The target was an FHA domain-containing protein from Onchocercidae, possibly a single domain of it, and the binder was an antibody Fv.

Target sequence: MPVLAVLKGNDMDAYPVQQMNTAIGIDSSCDLNLRKIAPLCRAIAGRHAMLLFNKVTRRFELVLKHGNCFRVDGITYKNSDDSVKNILLCTCTGSSSVNYRHEIAYLHHGSIIDIGCARLIFASFF

Starting Fv: VH: QVQLVQSGAEVKKPGASVKVSCKASGYTFTDSIMHWVRQAPGQGLEWIGEFYVQSDAANYNEKFKSKATMTVDTSTNTAYMELSSLRSEDTAVYYCASEHDYDYFIGMEYWGQGTLVTVSS VL: DIQMTQSPSSLSASVGDRVTITCSASSSKVILYWYQQKPGKAPKLLIYDASKLQSGVPSRFSGSGSGTDYTFTISSLQPEDIATYYCQQLLGGVFTFGQGTKVEIK

Predicted structure:
């Protein structure tokens, strides 16, 4: 399988994306398990998000699964507005963004992804 | 069937150390957070800390940071808590309790039977 | 500042009575839990995230509340419900228990 993209965080080896769908989270079944780079973080779901390669648009998309939110290039993406609850932090430093989306996040070379305390840099070869 | 089986009661003198074990079975140990909780006689519950088994990392209640050391052995599915410089006020029942790491704030679902540690001169 | 108050500290009620226990969280940004501890036994998780019933817990137990004010209710007290009940909050990575409420039968 060719390497389609790379995800790199602090204190981890670069993760080569060699598949169309990459599960991201802290469940041991995830393709990219973030527990090693965010060892005490409680803001990451087991299967938090999915990195998808869309063959039609030829773009990488980041989509929430069981996670409450993530941030891409300073923009917060949320699964839905849960209006009553104690809202989990999107990052360990707290959510202060007033810009949030319910949409799919499109990634480009150099995109910065924040999931809980984990920060990843996305590198594409397209 | 999930089980947490703790080591037996201990009697110690002030200044000694004790190591309590908690053997887990019936679930995937590496997908868990192991908590330690104590209860002095006639008193309420006190959270000591949590250990993220997958990341080999501990998060301590500040009150217990210099008192307790939590570790795990994934080859035997056993969690340990060592208490140092024991004093009479450390006399308590000590519980281990497991939480699923990926079940998003599910709480301390499974508990060991407790280990009485008695500190007396 | 992490402080919880749980009230009452004890109560006595008859079988079939509705029992209510309250817990004040130290912040509106907590996750709240309720535990039951029978004498000589380890605690048992009843309710997580304020209102979600743990698997296998009878439906007479319920929780409600948000922000800082939380309520635990036994809709019809049974003899096997004699226990001490604890609320617990998670705030900023720190778990804190309430002081407990001892429930007895009249």
């Amino acid at each position: 399988m060719p390497v389609l993209a790379v995800l790199k965080g602090n204190d981890m080896d670069a993760y080569p994306v060699q598949q169309m769908n990459t599960a991201i989270g802290i469940d041991s079944s995830c393709d990219l398990n973030l527990r090693k780079i965010a060892p005490l973080c409680r803001a990451i779901a087991g299967r938090h998000a999915m990195l998808l390669f869309n063959k039609v648009t030829r773009r990488f998309e980041l989509v929430l699964k069981h996670g409450n939110c993530f941030r891409v290039d300073g923009i917060t993406y949320k699964n839905s507005d849960d209006s009553v609850k104690n809202i989990l932090l999107c990052t360990c430093t707290g959510s202060s963004s007033v810009n949030y989306r319910h949409e799919i996040a499109y990634l480009h070379h150099g995109s910065i992804i924040d999931i809980g305390c984990a920060r990843l840099i996305f590198a594409s070869f397209f | 069937q999930v089980q947490l089986v703790q080591s037996g009661a201990e009697v110690k003198k002030p200044g000694a150390s004790v190591k309590v074990s908690c053997k887990a079975s019936g679930y995937t140990f590496t997908d868990s957070i192991m908590h330690w909780v104590r209860q002095a006689p006639g008193q309420g519950l006190e959270w000591i800390g949590e250990f993220y088994v997958q990341s080999d990392a501990a998060n301590y209640n500040e009150k217990f940071k210099s008192k307790a050391t939590m570790t795990v052995d994934t080859s035997t599915n056993t969690a340990y808590m060592e208490l140092s410089s024991l004093r009479s006020e450390d006399t308590a029942v000590y519980y281990c309790a497991s939480e699923h790491d990926y079940d998003y704030f599910i709480g301390m679902e499974y508990w060991g039977q407790g280990t009485l540690v008695t500190v007396s001169s | 500042d992490i402080q919880m108050t749980q009230s009452p500290s004890s109560l006595s009620a008859s079988v079939g009575d509705r029992v209510t226990i309250t817990c004040s969280a130290s912040s509106s940004k907590v996750i709240l839990y309720w535990y039951q501890q029978k004498p000589g036994k380890a605690p048992k998780l009843l309710i997580y995230d304020a209102s979600k019933l743990q698997s296998g817990v009878p439906s007479r137990f319920s929780g409600s509340g948000s922000g800082t004010d939380y309520t635990f209710t036994i809709s019809s007290l049974q003899p096997e419900d004699i226990a001490t009940y604890y609320c617990q909050q998670l705030l900023g990575g720190v778990f804190t228990f309430g002081q407990g409420t001892k429930v007895e039968i009249k």

The site consisted mostly of loops (I26–S28, N33, P39–G46, H66–N68 and L89), with R35 and K85 in helices and H48 in a strand. Binder residues carry H: or L: for the heavy or light chain, target residues have no prefix, and numbering is sequential along each chain. All structures and binding outcomes were predicted by computer rather than measured.

## Design 1

L:S28T changed a CDR-L1 serine with no persistent target contact. The design ranked level with the start, which was retained. Threonine was equally uninvolved, so its extra methyl probably had little to affect.

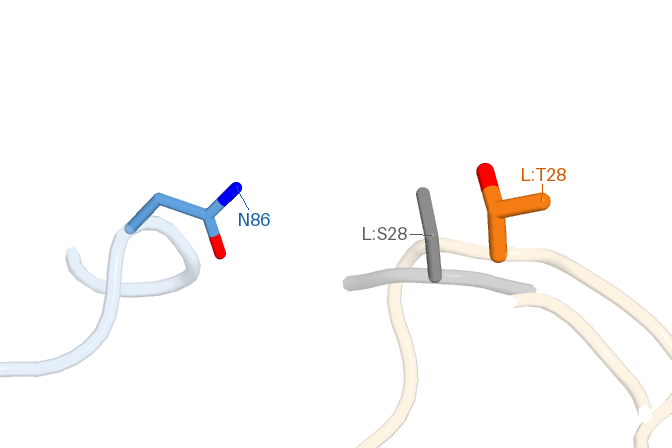
L:S28T near N86, with the old side chain in gray, the new one in orange and target residues in blue. These views use one predicted model apiece and draw its polar contacts as dashes; only those that persist from model to model count as bonds in the text.

## Design 2

H:I33Q replaced a CDR-H1 isoleucine that only grazed R42. The calculation strongly disfavored it, and it was dropped. No reliable complex emerged. So marginal a contact does not explain the loss, although isoleucine may have supported the neighboring loops.

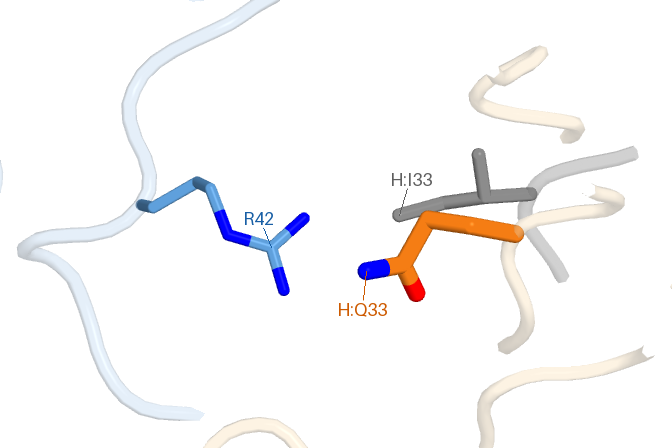
H:I33Q beside R42.

## Design 3

L:V30Y enlarged a CDR-L1 residue at the fringe of N86. The predicted effect was neutral, and the start was kept. Tyrosine found no lasting partner. Elsewhere, H:Y102 gained a backbone hydrogen bond with G46 while H:F105 lost its packing against R42.

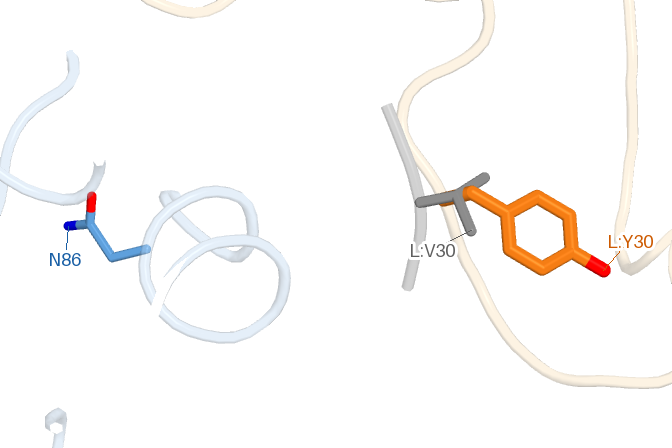
L:V30Y beside N86.

## Design 4

H:Y102G removed a CDR-H3 ring that lay against I26, D27 and G46. This scored far above the start and became the best design so far.

Glycine formed a backbone-to-backbone hydrogen bond with G46. H:D101 now packed against I26, H:A57 against L40, and H:D31 hydrogen-bonded to the S28 backbone, although some packing on L40, R42 and I44 was lost. The G46 bond had appeared in design 3 without a net benefit, so the gain may owe more to a small, flexible residue letting the loops settle.

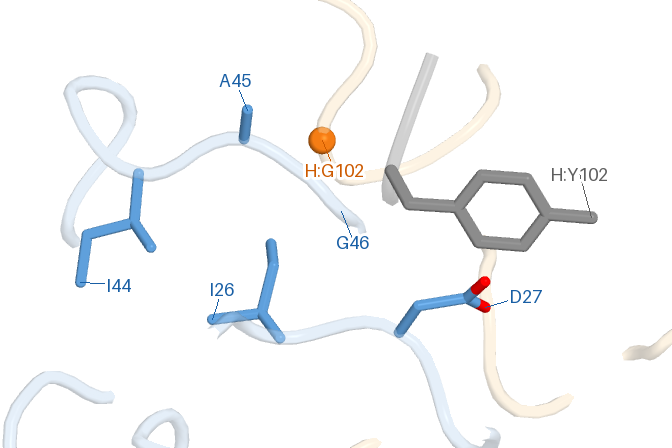
H:Y102G with I26, D27, I44, A45 and G46.

## Design 5

H:Y52I, H:Q54W and H:F105Y were combined. In CDR-H2, H:Y52 had packed against R35, L40 and R42 and hydrogen-bonded to R42, while H:Q54 had rested on R35 and hydrogen-bonded to N33 and the I26 backbone. H:F105 had contacted R42 and L89.

The design ranked far lower than design 4 and was discarded. Its placement on the target was uncertain. Losing the flat ring at H:52 or the amide at H:54 could have been responsible, but neither was tested alone.

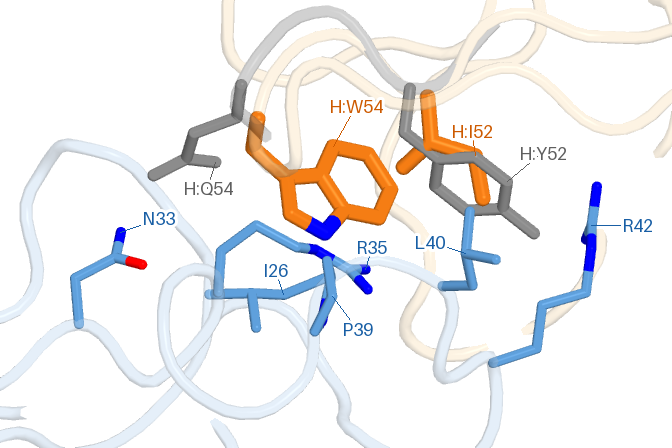
H:Q54W and H:Y52I laid onto the earlier pose, near I26, N33, R35, L40 and R42.

## Design 6

H:A57T, H:E99D and L:F95I altered an alanine against L40, a glutamate salt-bridged to R42 and a phenylalanine against that same arginine. The predicted effect was strongly negative, leaving design 4 in place. No dependable binding mode was found. A shorter acid and a missing ring may together have left R42 poorly held, though threonine could also have crowded L40.

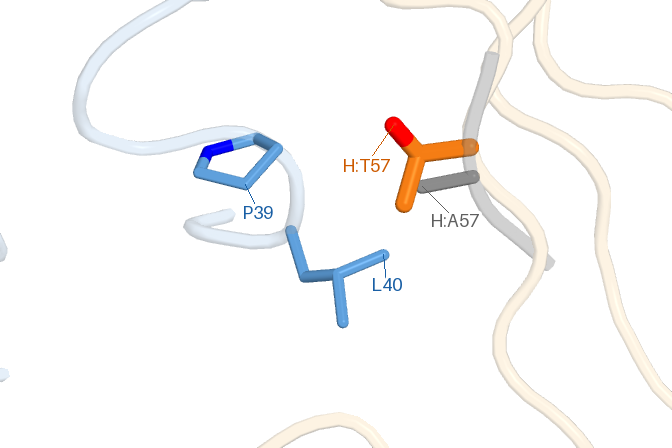
H:A57T with P39 and L40.

## Design 7

H:D31I, H:S55L and H:G102A came together. H:D31 had hydrogen-bonded to S28 while lying near the like-charged D27. H:S55 had packed against R35 and P39 and hydrogen-bonded to the P39 backbone, and H:G102 had bonded to G46.

The variant scored far below design 4 and was set aside. It could not be placed with confidence. Isoleucine and leucine cannot form side-chain hydrogen bonds, which may have outweighed any relief of charge repulsion.

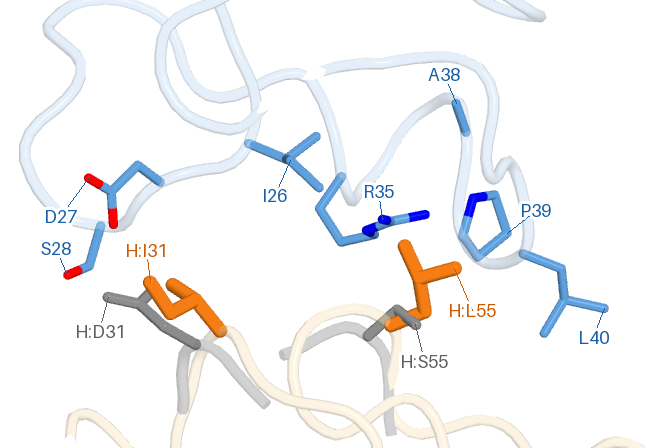
H:S55L and H:D31I laid onto the earlier pose, near D27, S28, R35 and P39.

## Design 8

H:E50F, H:Y52D, H:G102W and H:Y104T changed the acid paired with R42, the ring against R35, L40 and R42, the glycine at G46 and a CDR-H3 tyrosine. That tyrosine had spanned A43, A45, G67 and N68, hydrogen-bonding to H48 and the A43 and N68 backbones.

The set was heavily disfavored by the calculation and was not kept. With no credible complex and so many contact residues replaced, no single cause could be assigned.

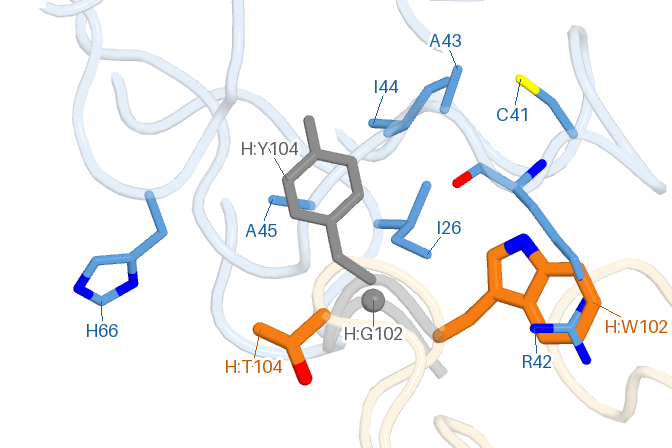
H:Y104T and H:G102W laid onto the earlier pose, near I26, A43, I44, A45 and H66.

## Design 9

H:D31Q, H:S55R and H:G102R revisited the residues bonded to S28, P39 and G46. The design ranked far lower, so design 4 stood. Its orientation remained unresolved. The arginines added bulk and positive charge near R35 and R42, a plausible mismatch with this basic surface.

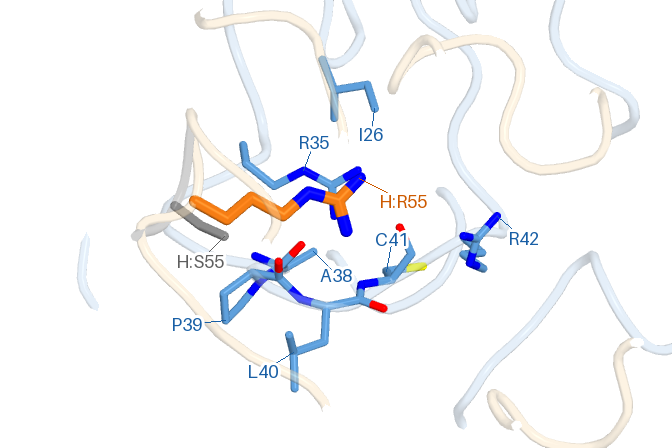
H:S55R laid onto the earlier pose, near R35, P39, L40 and R42.

## Design 10

H:S55T added a methyl to the serine that contacted R35 and P39. It scored below design 4 and was dropped. Threonine still met R35 but lost both the packing and the hydrogen bond at P39, and H:Y52 no longer packed against R42. The branched side chain probably did not fit, consistent with the results for designs carrying leucine or arginine here.

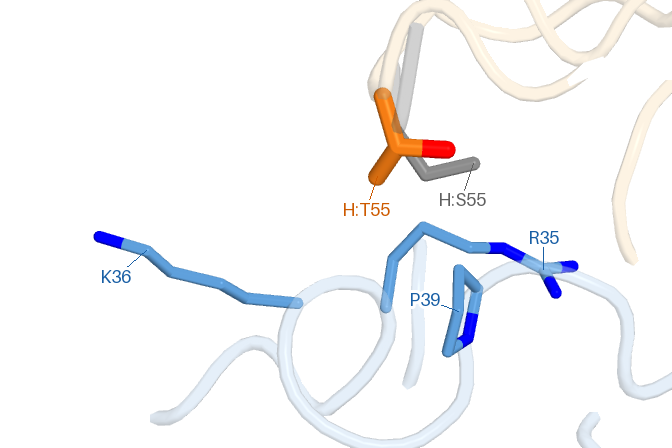
H:S55T with R35, K36 and P39.

## Design 11

H:A58V, H:Y104K, L:I31Y and L:F95L were introduced together. H:A58 and L:I31 had only brushed L40 and L89, respectively, whereas H:Y104 had covered A43, A45, G67 and N68, and L:F95 had lain against R42.

The calculation strongly disfavored the combination, and design 4 was retained. The binder shifted, losing the H:G102 bond to G46. H:K104 merely skimmed H66, L:L95 made no stable contact and H:V58 stayed peripheral. L:Y31 packed against K85 and bonded to its backbone, apparently too little to offset the lost rings.

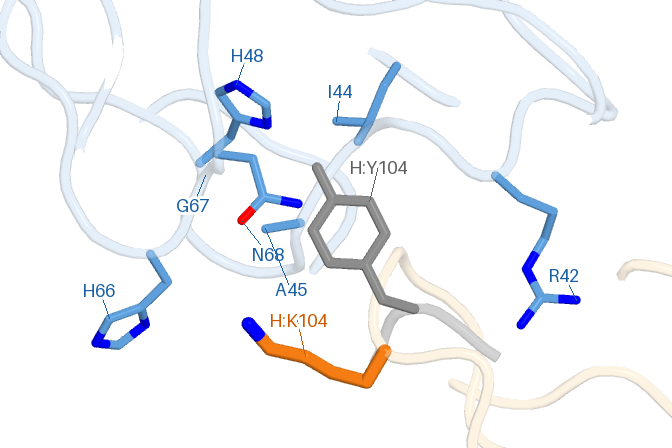
H:Y104K with A45, H48, H66, G67 and N68.

## Design 12

H:T28L, H:F105D and L:G93Q replaced a threonine at the edge of S28, the phenylalanine against R42 and L89, and a CDR-L3 glycine with no regular contact. The predicted effect was positive, making this the best design so far.

L:Q93 hydrogen-bonded to the L40 backbone, while H:L28 and H:D105 made only glancing contact with S28 and L89, respectively. The new bond and the added negative charge near R42 may both have helped, but their contributions were not separated.

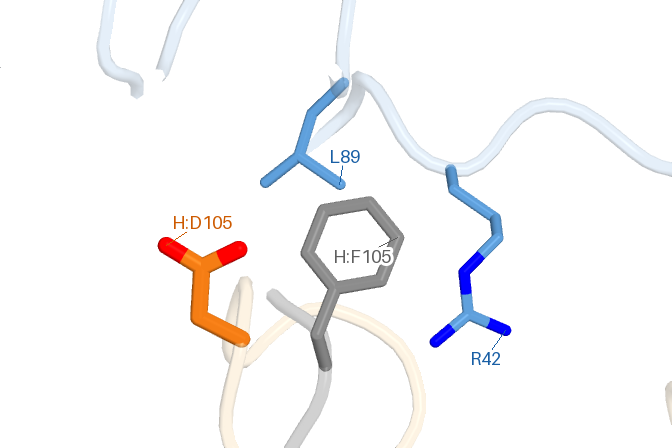
H:F105D with R42 and L89.

## Design 13

H:Y52H and H:D101N accompanied L:I31D and L:L32R. H:Y52 had packed against R35 and L40 and hydrogen-bonded to R42 and the L40 backbone. H:D101 had contacted I26 and formed a salt bridge with R35. Neither light-chain residue had engaged the target consistently.

The design scored far below design 12 and was discarded. Histidine kept only the L40 packing, asparagine lost the salt bridge, and the hydrogen bonds to S28, N33 and from H:G102 to G46 disappeared. L:D31 reached N86, while L:R32 found no partner. A looser hold on R35 was one likely contributor.

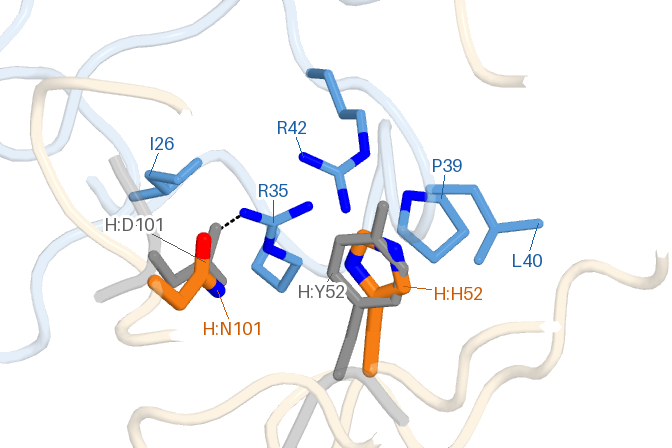
H:Y52H and H:D101N with I26, R35, L40 and R42.

## Design 14

H:Y52F, H:A58S, H:M108A and L:Y48E were combined. H:Y52 had packed and hydrogen-bonded around R35, L40 and R42, and H:A58 had grazed L40. Neither H:M108 nor the framework residue L:Y48 had made a sustained contact.

This ranked higher than design 12 and became the best design so far. H:F52 packed against R35, L40 and R42, suggesting that the ring mattered more than the hydroxyl. L:E48 formed a salt bridge with K85, and H:A57 gained contact with P39. H:S58 remained marginal and H:A108 made no contact. The salt bridge was a plausible, though unisolated, source of the gain.

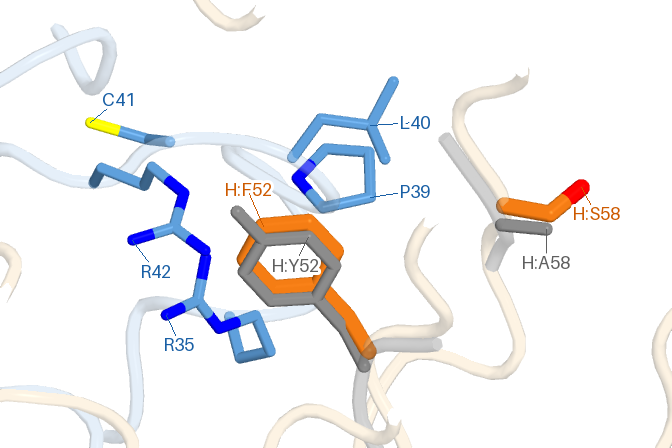
H:Y52F and H:A58S with R35, P39, L40 and R42.

## Design 15

H:Y104P replaced the tyrosine that packed against A43, A45, G67 and N68 and hydrogen-bonded to the N68 backbone and, through its own backbone, to K85. The predicted effect was negative, and design 14 was kept.

Proline preserved only the K85 bond. H:D105 also lost a salt bridge it had by then formed with R42, and H:A57 left P39. New CDR-L1 packing against L88 and L89 apparently could not replace the ring's broad coverage.

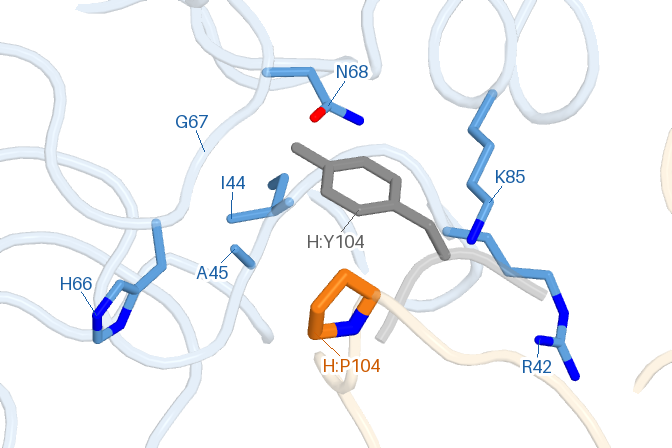
H:Y104P with R42, A45, G67, N68 and K85.

## Resulting design

Design 14 was the best overall, ranking far higher than the start with a confidently predicted interface. It carried H:T28L, H:Y52F, H:A58S, H:Y102G, H:F105D, H:M108A, L:Y48E and L:G93Q.

Final Fv: VH: QVQLVQSGAEVKKPGASVKVSCKASGYLFTDSIMHWVRQAPGQGLEWIGEFFVQSDASNYNEKFKSKATMTVDTSTNTAYMELSSLRSEDTAVYYCASEHDGDYDIGAEYWGQGTLVTVSS VL: DIQMTQSPSSLSASVGDRVTITCSASSSKVILYWYQQKPGKAPKLLIEDASKLQSGVPSRFSGSGSGTDYTFTISSLQPEDIATYYCQQLLGQVFTFGQGTKVEIK

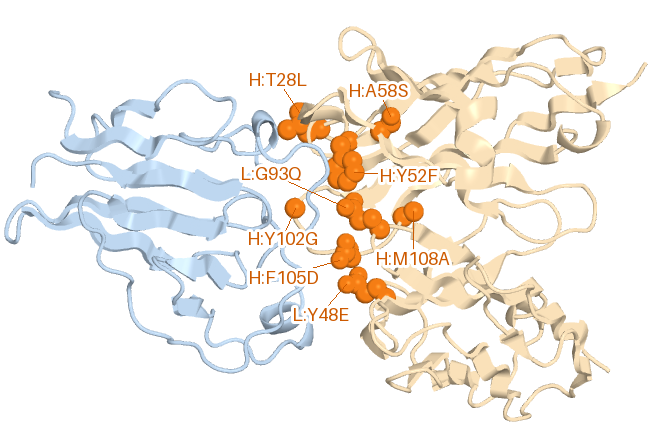
The final complex, with the target in pale blue, the binder in pale orange and side chains that differ from the start as orange spheres.

The predictions favored a binder that met the target's basic residues with acids: H:E50, H:E99 and H:D105 at R42, H:D101 at R35 and L:E48 at K85. Aromatic rings supplied the packing, with H:F52 across R35, L40 and R42, L:F95 against R42, and H:Y104 over A43, A45, G67 and N68. Small residues suited the close approaches, notably glycine at H:102 beside G46 and serine at H:55 beside P39. Glutamines at H:54 and L:93 provided hydrogen bonds to N33 and the exposed backbone of I26 and L40.

Single mutations argued against glutamine at H:33, branching at H:55, proline at H:104 and retaining tyrosine at H:102. Combined mutations suggested, less certainly, avoiding the loss of the acids or of the rings at H:52 and L:95, and keeping added positive charge away from R35 and R42.